The target was holo-[acyl-carrier-protein] synthase from Leptospira interrogans serogroup Icterohaemorrhagiae serovar copenhageni.

Target sequence: MKISVGNDIVENSRIRDLLEKHGDRFLKRVFSESEREYCSNRKDPIPHLSGRFCVKEAFIKAIEPGDHVILDMREIELFGKEFGKKELVLHGKSKELFLTKGYSGCSVSISHAENYSTAVVVLYKE

Starting minibinder: VKIEEEDREAIHAWAARLQRGEFDREEYPEAAERADRAIARVRRLAEREGDEEALAYLDDYEEAEPDYPKIFLIGLLDADENQ

The two are predicted to dock like this:
Amino acid sequence: MKISVGNDIVENSRIRDLLEKHGDRFLKRVFSESEREYCSNRKDPIPHLSGRFCVKEAFIKAIEPGDHVILDMREIELFGKEFGKKELVLHGKSKELFLTKGYSGCSVSISHAENYSTAVVVLYKE
Amino acid sequence: VKIEEEDREAIHAWAARLQRGEFDREEYPEAAERADRAIARVRRLAEREGDEEALAYLDDYEEAEPDYPKIFLIGLLDADENQ
């Protein structure tokens, strides 16, 4: 079995600043409609947005897109209910690249602290 | 705005590099400079045409902290492609 690992960490305040400064140009470029709906229903959306941002960044690091490849971050989606296991769901070009590179599965983990969010993505193939 | 192919290629290459986390201009000076020149040309065109959407993406790009400017360059490229 071969694996590829990506991780990311972000200050929650940087995500808050992006949202306050750029609004929908930030939100709608980065997060799917489903993700925006989920996060907006949280008491504090910022850690949840930050965690999902980290997932997208971690996936991009793990998949290692080619020099001229841009992935749509909205295609790299964290799915799951508030309590329970979260899963990575891929769409579009991001899913195509995952399959073309021969990956058979992926795992994701997110953690939140007061000021930081982090995620790890593991891609694997037999 | 309609972005000339050479400018679109320079912006695309820089956005892809930023997406991979390669944002240090001192490590990638040719790509950064080529993108800067292309962005300047696109801004002049957007100003001439009154393209407020393109100008908004360009302003957001210039105001973004490291690691985030790619979001707004990608938005600019998508707006051009959908026009």

All structures and binding changes described here were computed, not measured.

Provided D67N was present in helix 4, the binder's predicted hold on the target stayed about the same. The aspartate had only grazed target R14, and the asparagine made no lasting contact, so the charge seemed to contribute little. The starting design remained the incumbent.

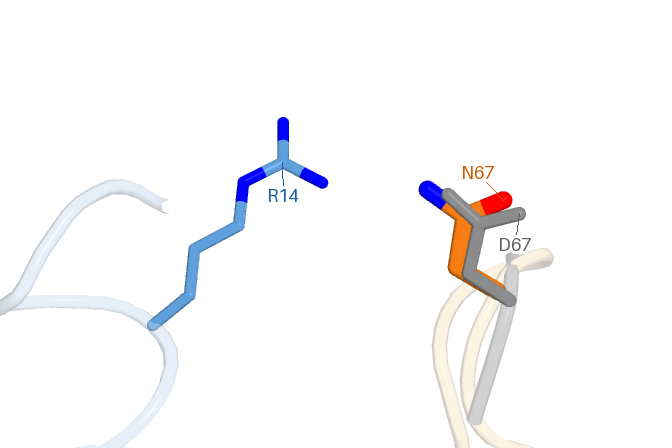
D67N and target R14, with the old side chain gray, the new one orange and target residues blue. The close-ups each come from a single predicted structure, whose polar contacts are dashed; some don't hold up in repeat predictions, and the text doesn't count them.

My read on E63Q, from the prediction: probably no real difference. In helix 3, the glutamate had brushed target K21, whereas the glutamine packed against it and hydrogen-bonded to it through the backbone. Binder D78 also gained contacts with target R29 and R74. The additions brought no evident benefit, and the mutation was dropped.

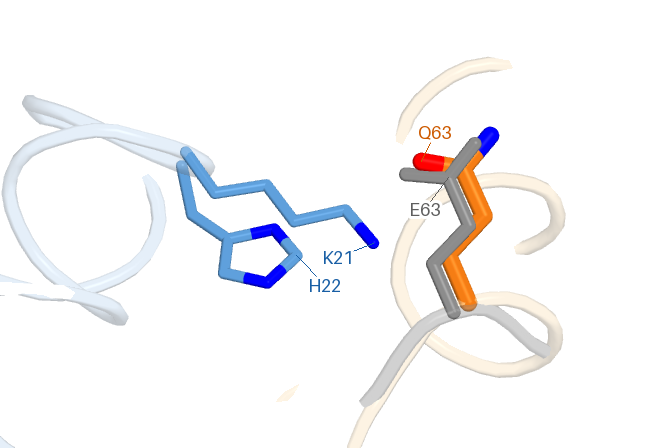
E63Q with target K21 and H22.

The Q19L variant kept its predicted affinity. In helix 1, leucine preserved the packing against target I60, I70 and L71 but lost glutamine's hydrogen bond to the L71 backbone. Nonpolar packing, or a new bond from binder H12 to the target H68 backbone, may have compensated. The incumbent stood.

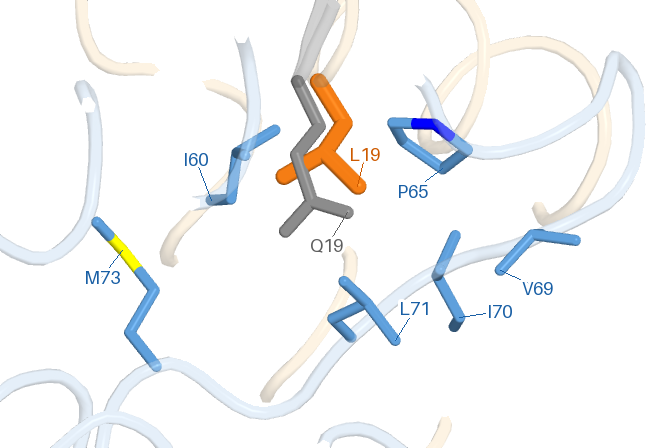
Q19L with target residues including I60, I70 and L71.

With D60S in place, the modelled hold tightened. The helix 3 aspartate had hydrogen-bonded to target H22 and formed a salt bridge with target R25. Serine hydrogen-bonded to both and still packed against H22, suggesting that a small neutral hydroxyl suited this spot better than a carboxylate. This variant became the incumbent.

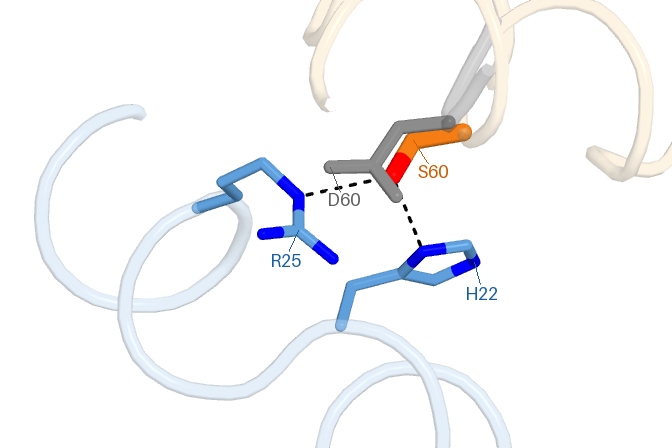
D60S with target H22 and R25.

My read on E49D: probably no change in computed affinity. Neither acid made steady contact with the target from this helix 2 position, so shortening the side chain had little to disturb. It was not retained.

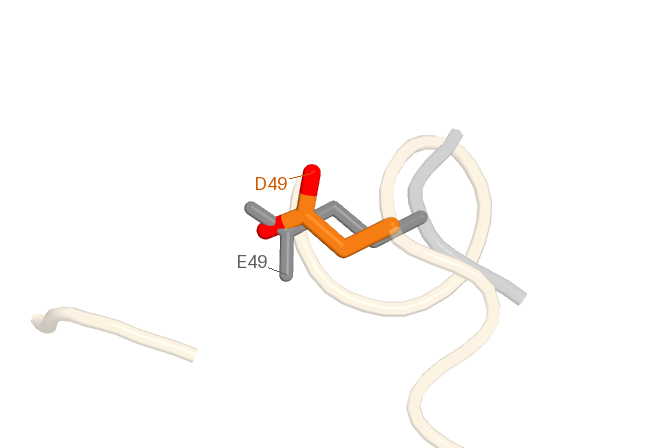
E49D, with no target residue near enough to draw.

The Y57F variant lost predicted affinity and was discarded. Both rings lay against target R25 and R29 from helix 3, so the contacts did not explain the loss. The tyrosine hydroxyl may simply have suited the polar surroundings of those arginines.

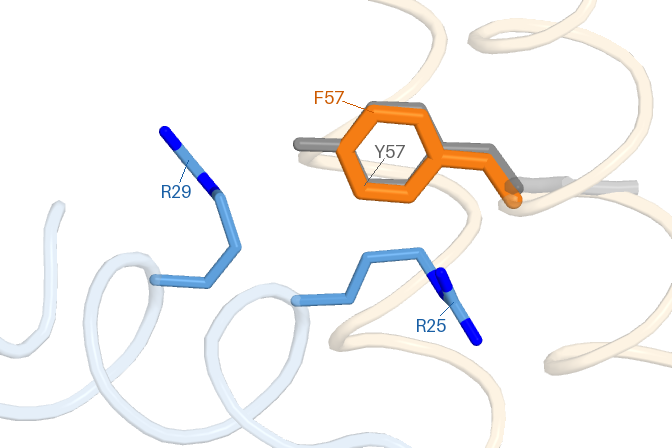
Y57F with target R25 and R29.

Once F72Y was introduced, the predicted hold loosened sharply. The helix 4 phenylalanine had packed against target L18, H22 and R25, and tyrosine no longer reached L18. Burying a hydroxyl without a partner is costly, which could have shifted the ring away from the leucine. The incumbent kept F72.

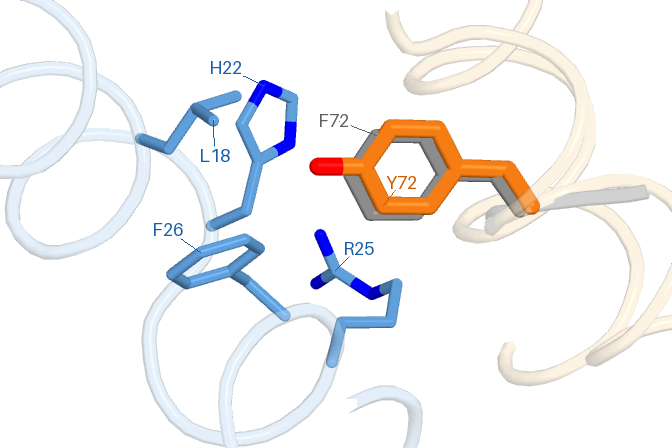
F72Y with target L18, H22, R25 and F26.

My read on Q19N: probably a large loss in predicted affinity. Glutamine had packed against target I60 and L71 and hydrogen-bonded to the L71 backbone. The variant could not be placed reliably on the target, leaving its contacts unknown. Since leucine had been tolerated, asparagine perhaps lacked both glutamine's reach and leucine's nonpolar surface. The binder kept Q19.

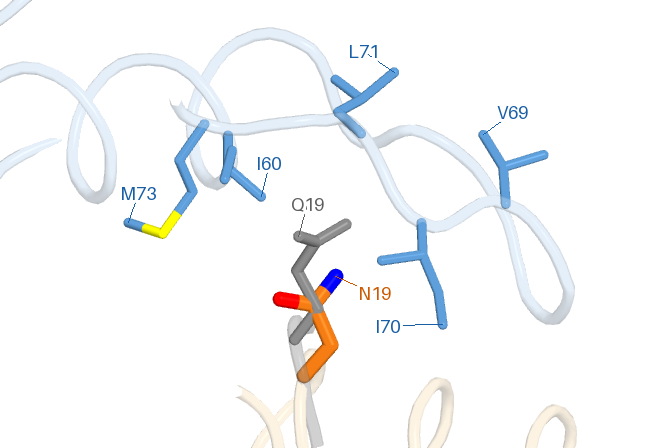
Q19N with target residues including I60, I70 and L71.

The A56G variant gained predicted affinity. Alanine had rested against target R25, whereas glycine hydrogen-bonded to it through the binder backbone. Glycine usually costs helix stability, but removing the methyl may have let the arginine approach helix 3. The mutation joined D60S in the incumbent.

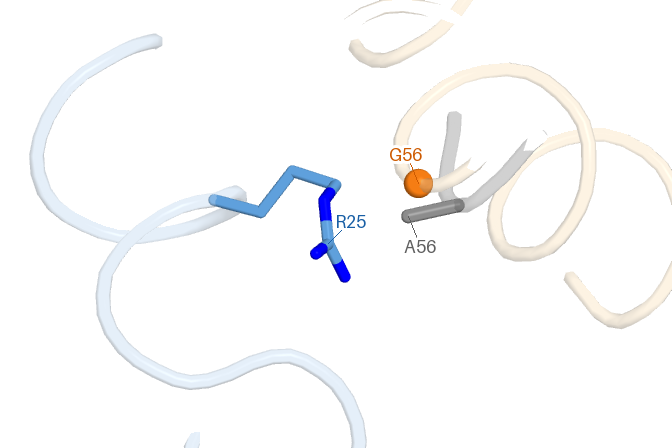
A56G with target R25.

Provided H12W was present, the computed hold was essentially unchanged. Tryptophan retained histidine's packing from helix 1 against target loop residues H68 and I70, and added a hydrogen bond to the H68 backbone. The loop apparently accommodated the larger ring without rewarding it, and the incumbent stood.

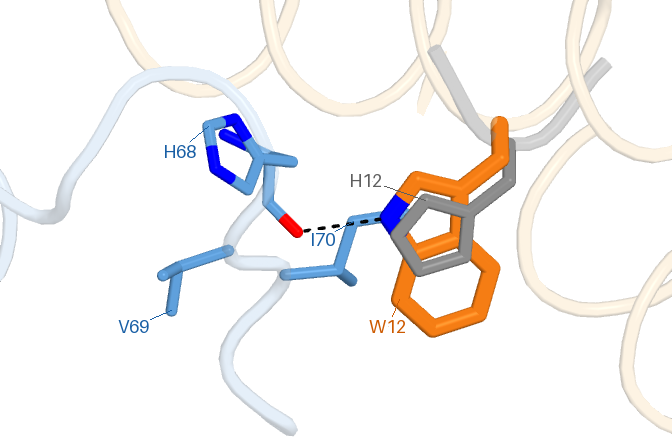
H12W with target H68, V69 and I70.

My read on Y68F: probably a gain in modelled affinity. The helix 4 ring still packed against target R14, L18 and F53, and now touched I15 too. Elsewhere, the backbone of binder P66 bonded to target R14 and binder F72 met target L18, although binder E65 came near the like-charged target D17. The largely nonpolar patch plausibly preferred a ring without a hydroxyl. Y68F was carried forward.

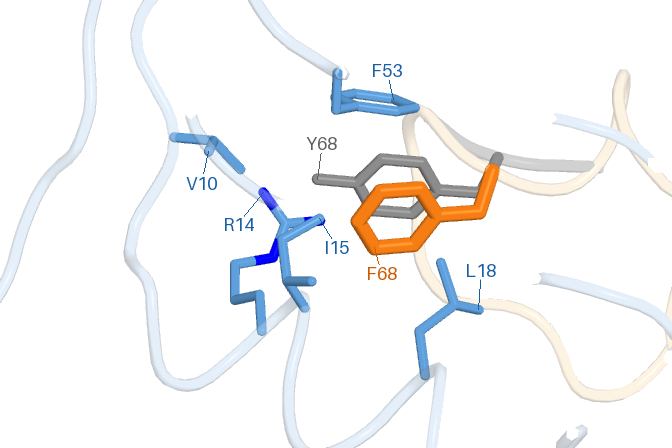
Y68F with target V10, R14, I15, L18 and F53.

The variant combining H12W, E27R and P69Q gained predicted affinity and became the incumbent. Tryptophan kept the packing against target I70 and exchanged packing on target H68 for a hydrogen bond to its backbone. Binder positions 27, in a loop, and 69, in helix 4, had no steady target contact before or after. H12W alone had been neutral on an earlier incumbent, and the others were not tested singly, so no one mutation could be credited.

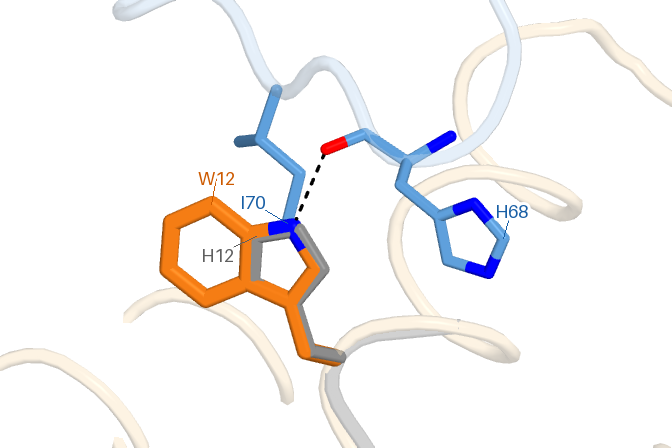
H12W with target H68 and I70.

With R20Y, E63F and F68Y present together, the predicted hold loosened greatly. Binder position 20 moved from target D67 to target E64, P65 and G66, while binder position 63 lost its packing against target H22. The restored tyrosine at 68 kept the ring's packing and added a hydrogen bond to target R14. Binder Q19 also stopped packing against target L71. Reversing Y68F may have contributed, but the effects could not be separated, and all three were dropped.

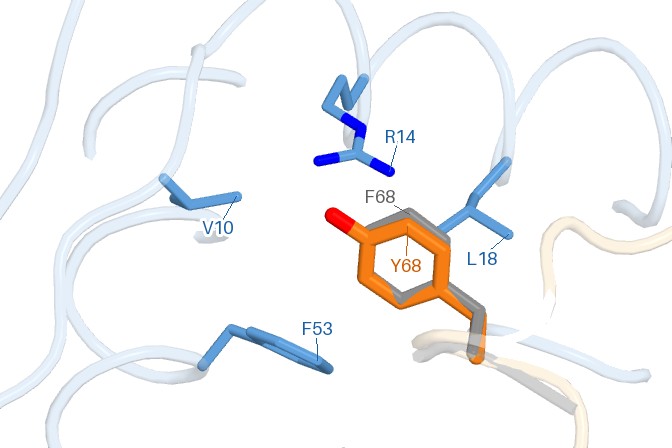
F68Y with target V10, R14, L18 and F53.

My read on D67E: probably no real difference in predicted binding. In this incumbent the aspartate already formed a salt bridge with target R14. Glutamate preserved it and added packing there, so either length seemed to serve. The binder kept D67.

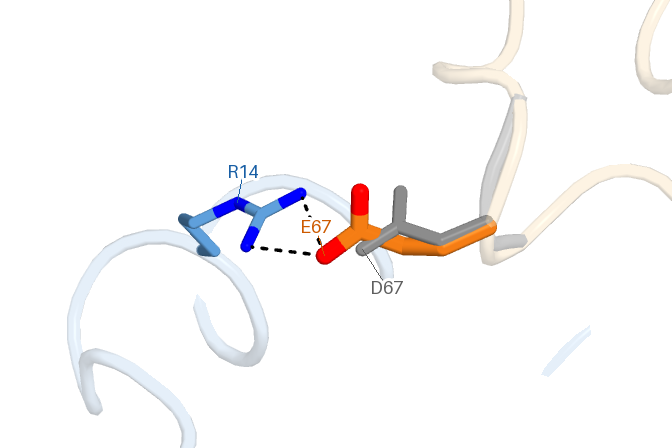
D67E with target R14.

The F72T variant lost much of its predicted affinity and was set aside. Phenylalanine had nestled against target L18, H22, R25 and F26, but threonine scarcely reached L18. Binder S60 also lost its hydrogen bond to target R25. Together with F72Y, this suggested a site that needed both bulk and a nonpolar side chain.

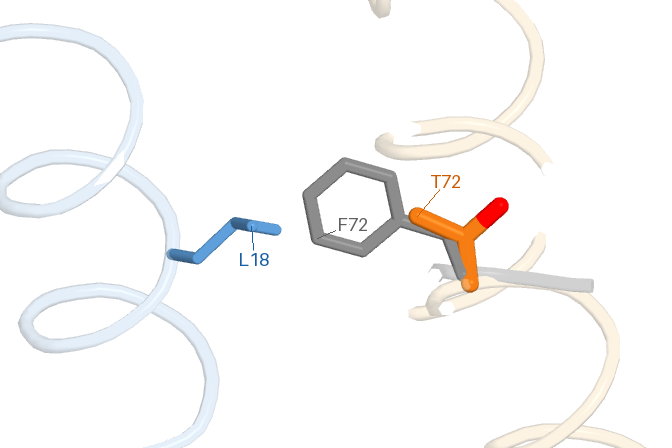
F72T with target L18, the old binder overlaid on the new pose.

With W12F in place, the modelled hold stayed about level. Phenylalanine gave up the hydrogen bond to the target H68 backbone but packed against H68 and I70, as histidine had. A ring against this loop seemed sufficient without that bond. The incumbent kept W12.

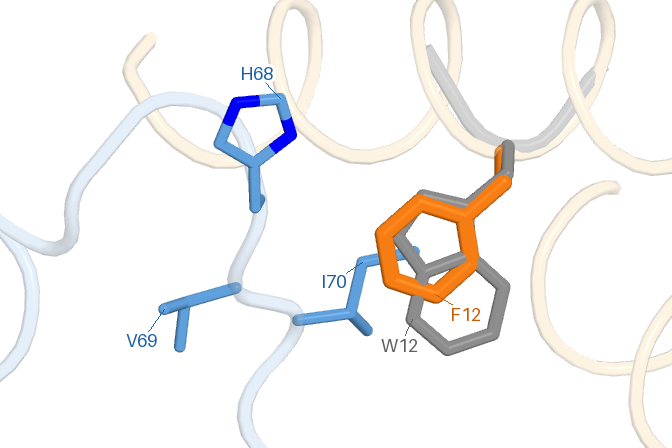
W12F with target H68, V69 and I70.

My read on G75L: probably a large loss in computed affinity. The helix 4 glycine had hardly touched target R29. Leucine packed against it, but binder Y57 lost its packing with target R25 and R29, and binder Q19 its packing with target L71. The added bulk may have crowded out better contacts, and the mutation was rejected.

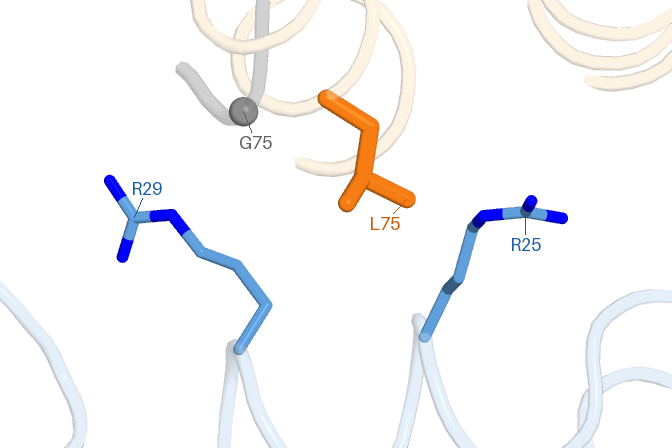
G75L with target R25 and R29.

The best design overall carried H12W, E27R, A56G, D60S, Y68F and P69Q. It was predicted to bind far better than the starting design, with a confidently modelled interface.

Final sequence: VKIEEEDREAIWAWAARLQRGEFDRERYPEAAERADRAIARVRRLAEREGDEEALGYLDSYEEAEPDFQKIFLIGLLDADENQ

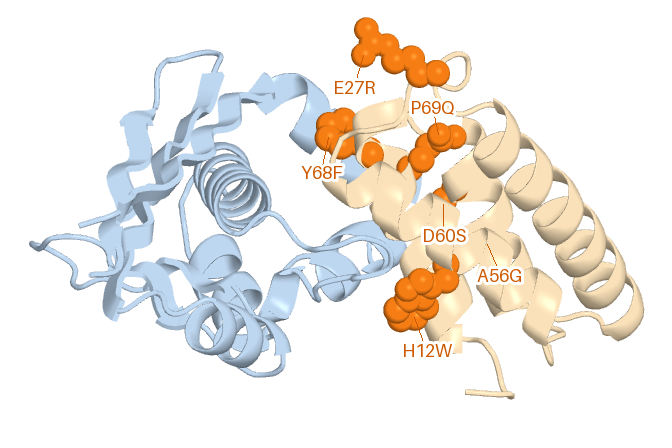
The final complex, with the target pale blue, the binder pale orange and side chains that differ from the start as orange spheres.

The predictions favored a nonpolar core on binder helix 4: F68 against target R14, L18 and F53, and F72 against target L18, H22, R25 and F26. Binder I71 and I74 added packing, while binder E65, K70 and D78 formed salt bridges with target R14, E57 and R29, respectively, though none of these positions was varied.

Around target H22, R25 and R29, they favored small binder residues (G56, S60 and G75) alongside tyrosine at 57. In helix 1, position 12 accepted each aromatic ring tried, and position 19 took glutamine or leucine against target I60 and L71. The changes to avoid in the binder, by these predictions, were tyrosine at 68 or 72, threonine at 72, phenylalanine at 57, asparagine at 19 and a bulky residue such as leucine at 75.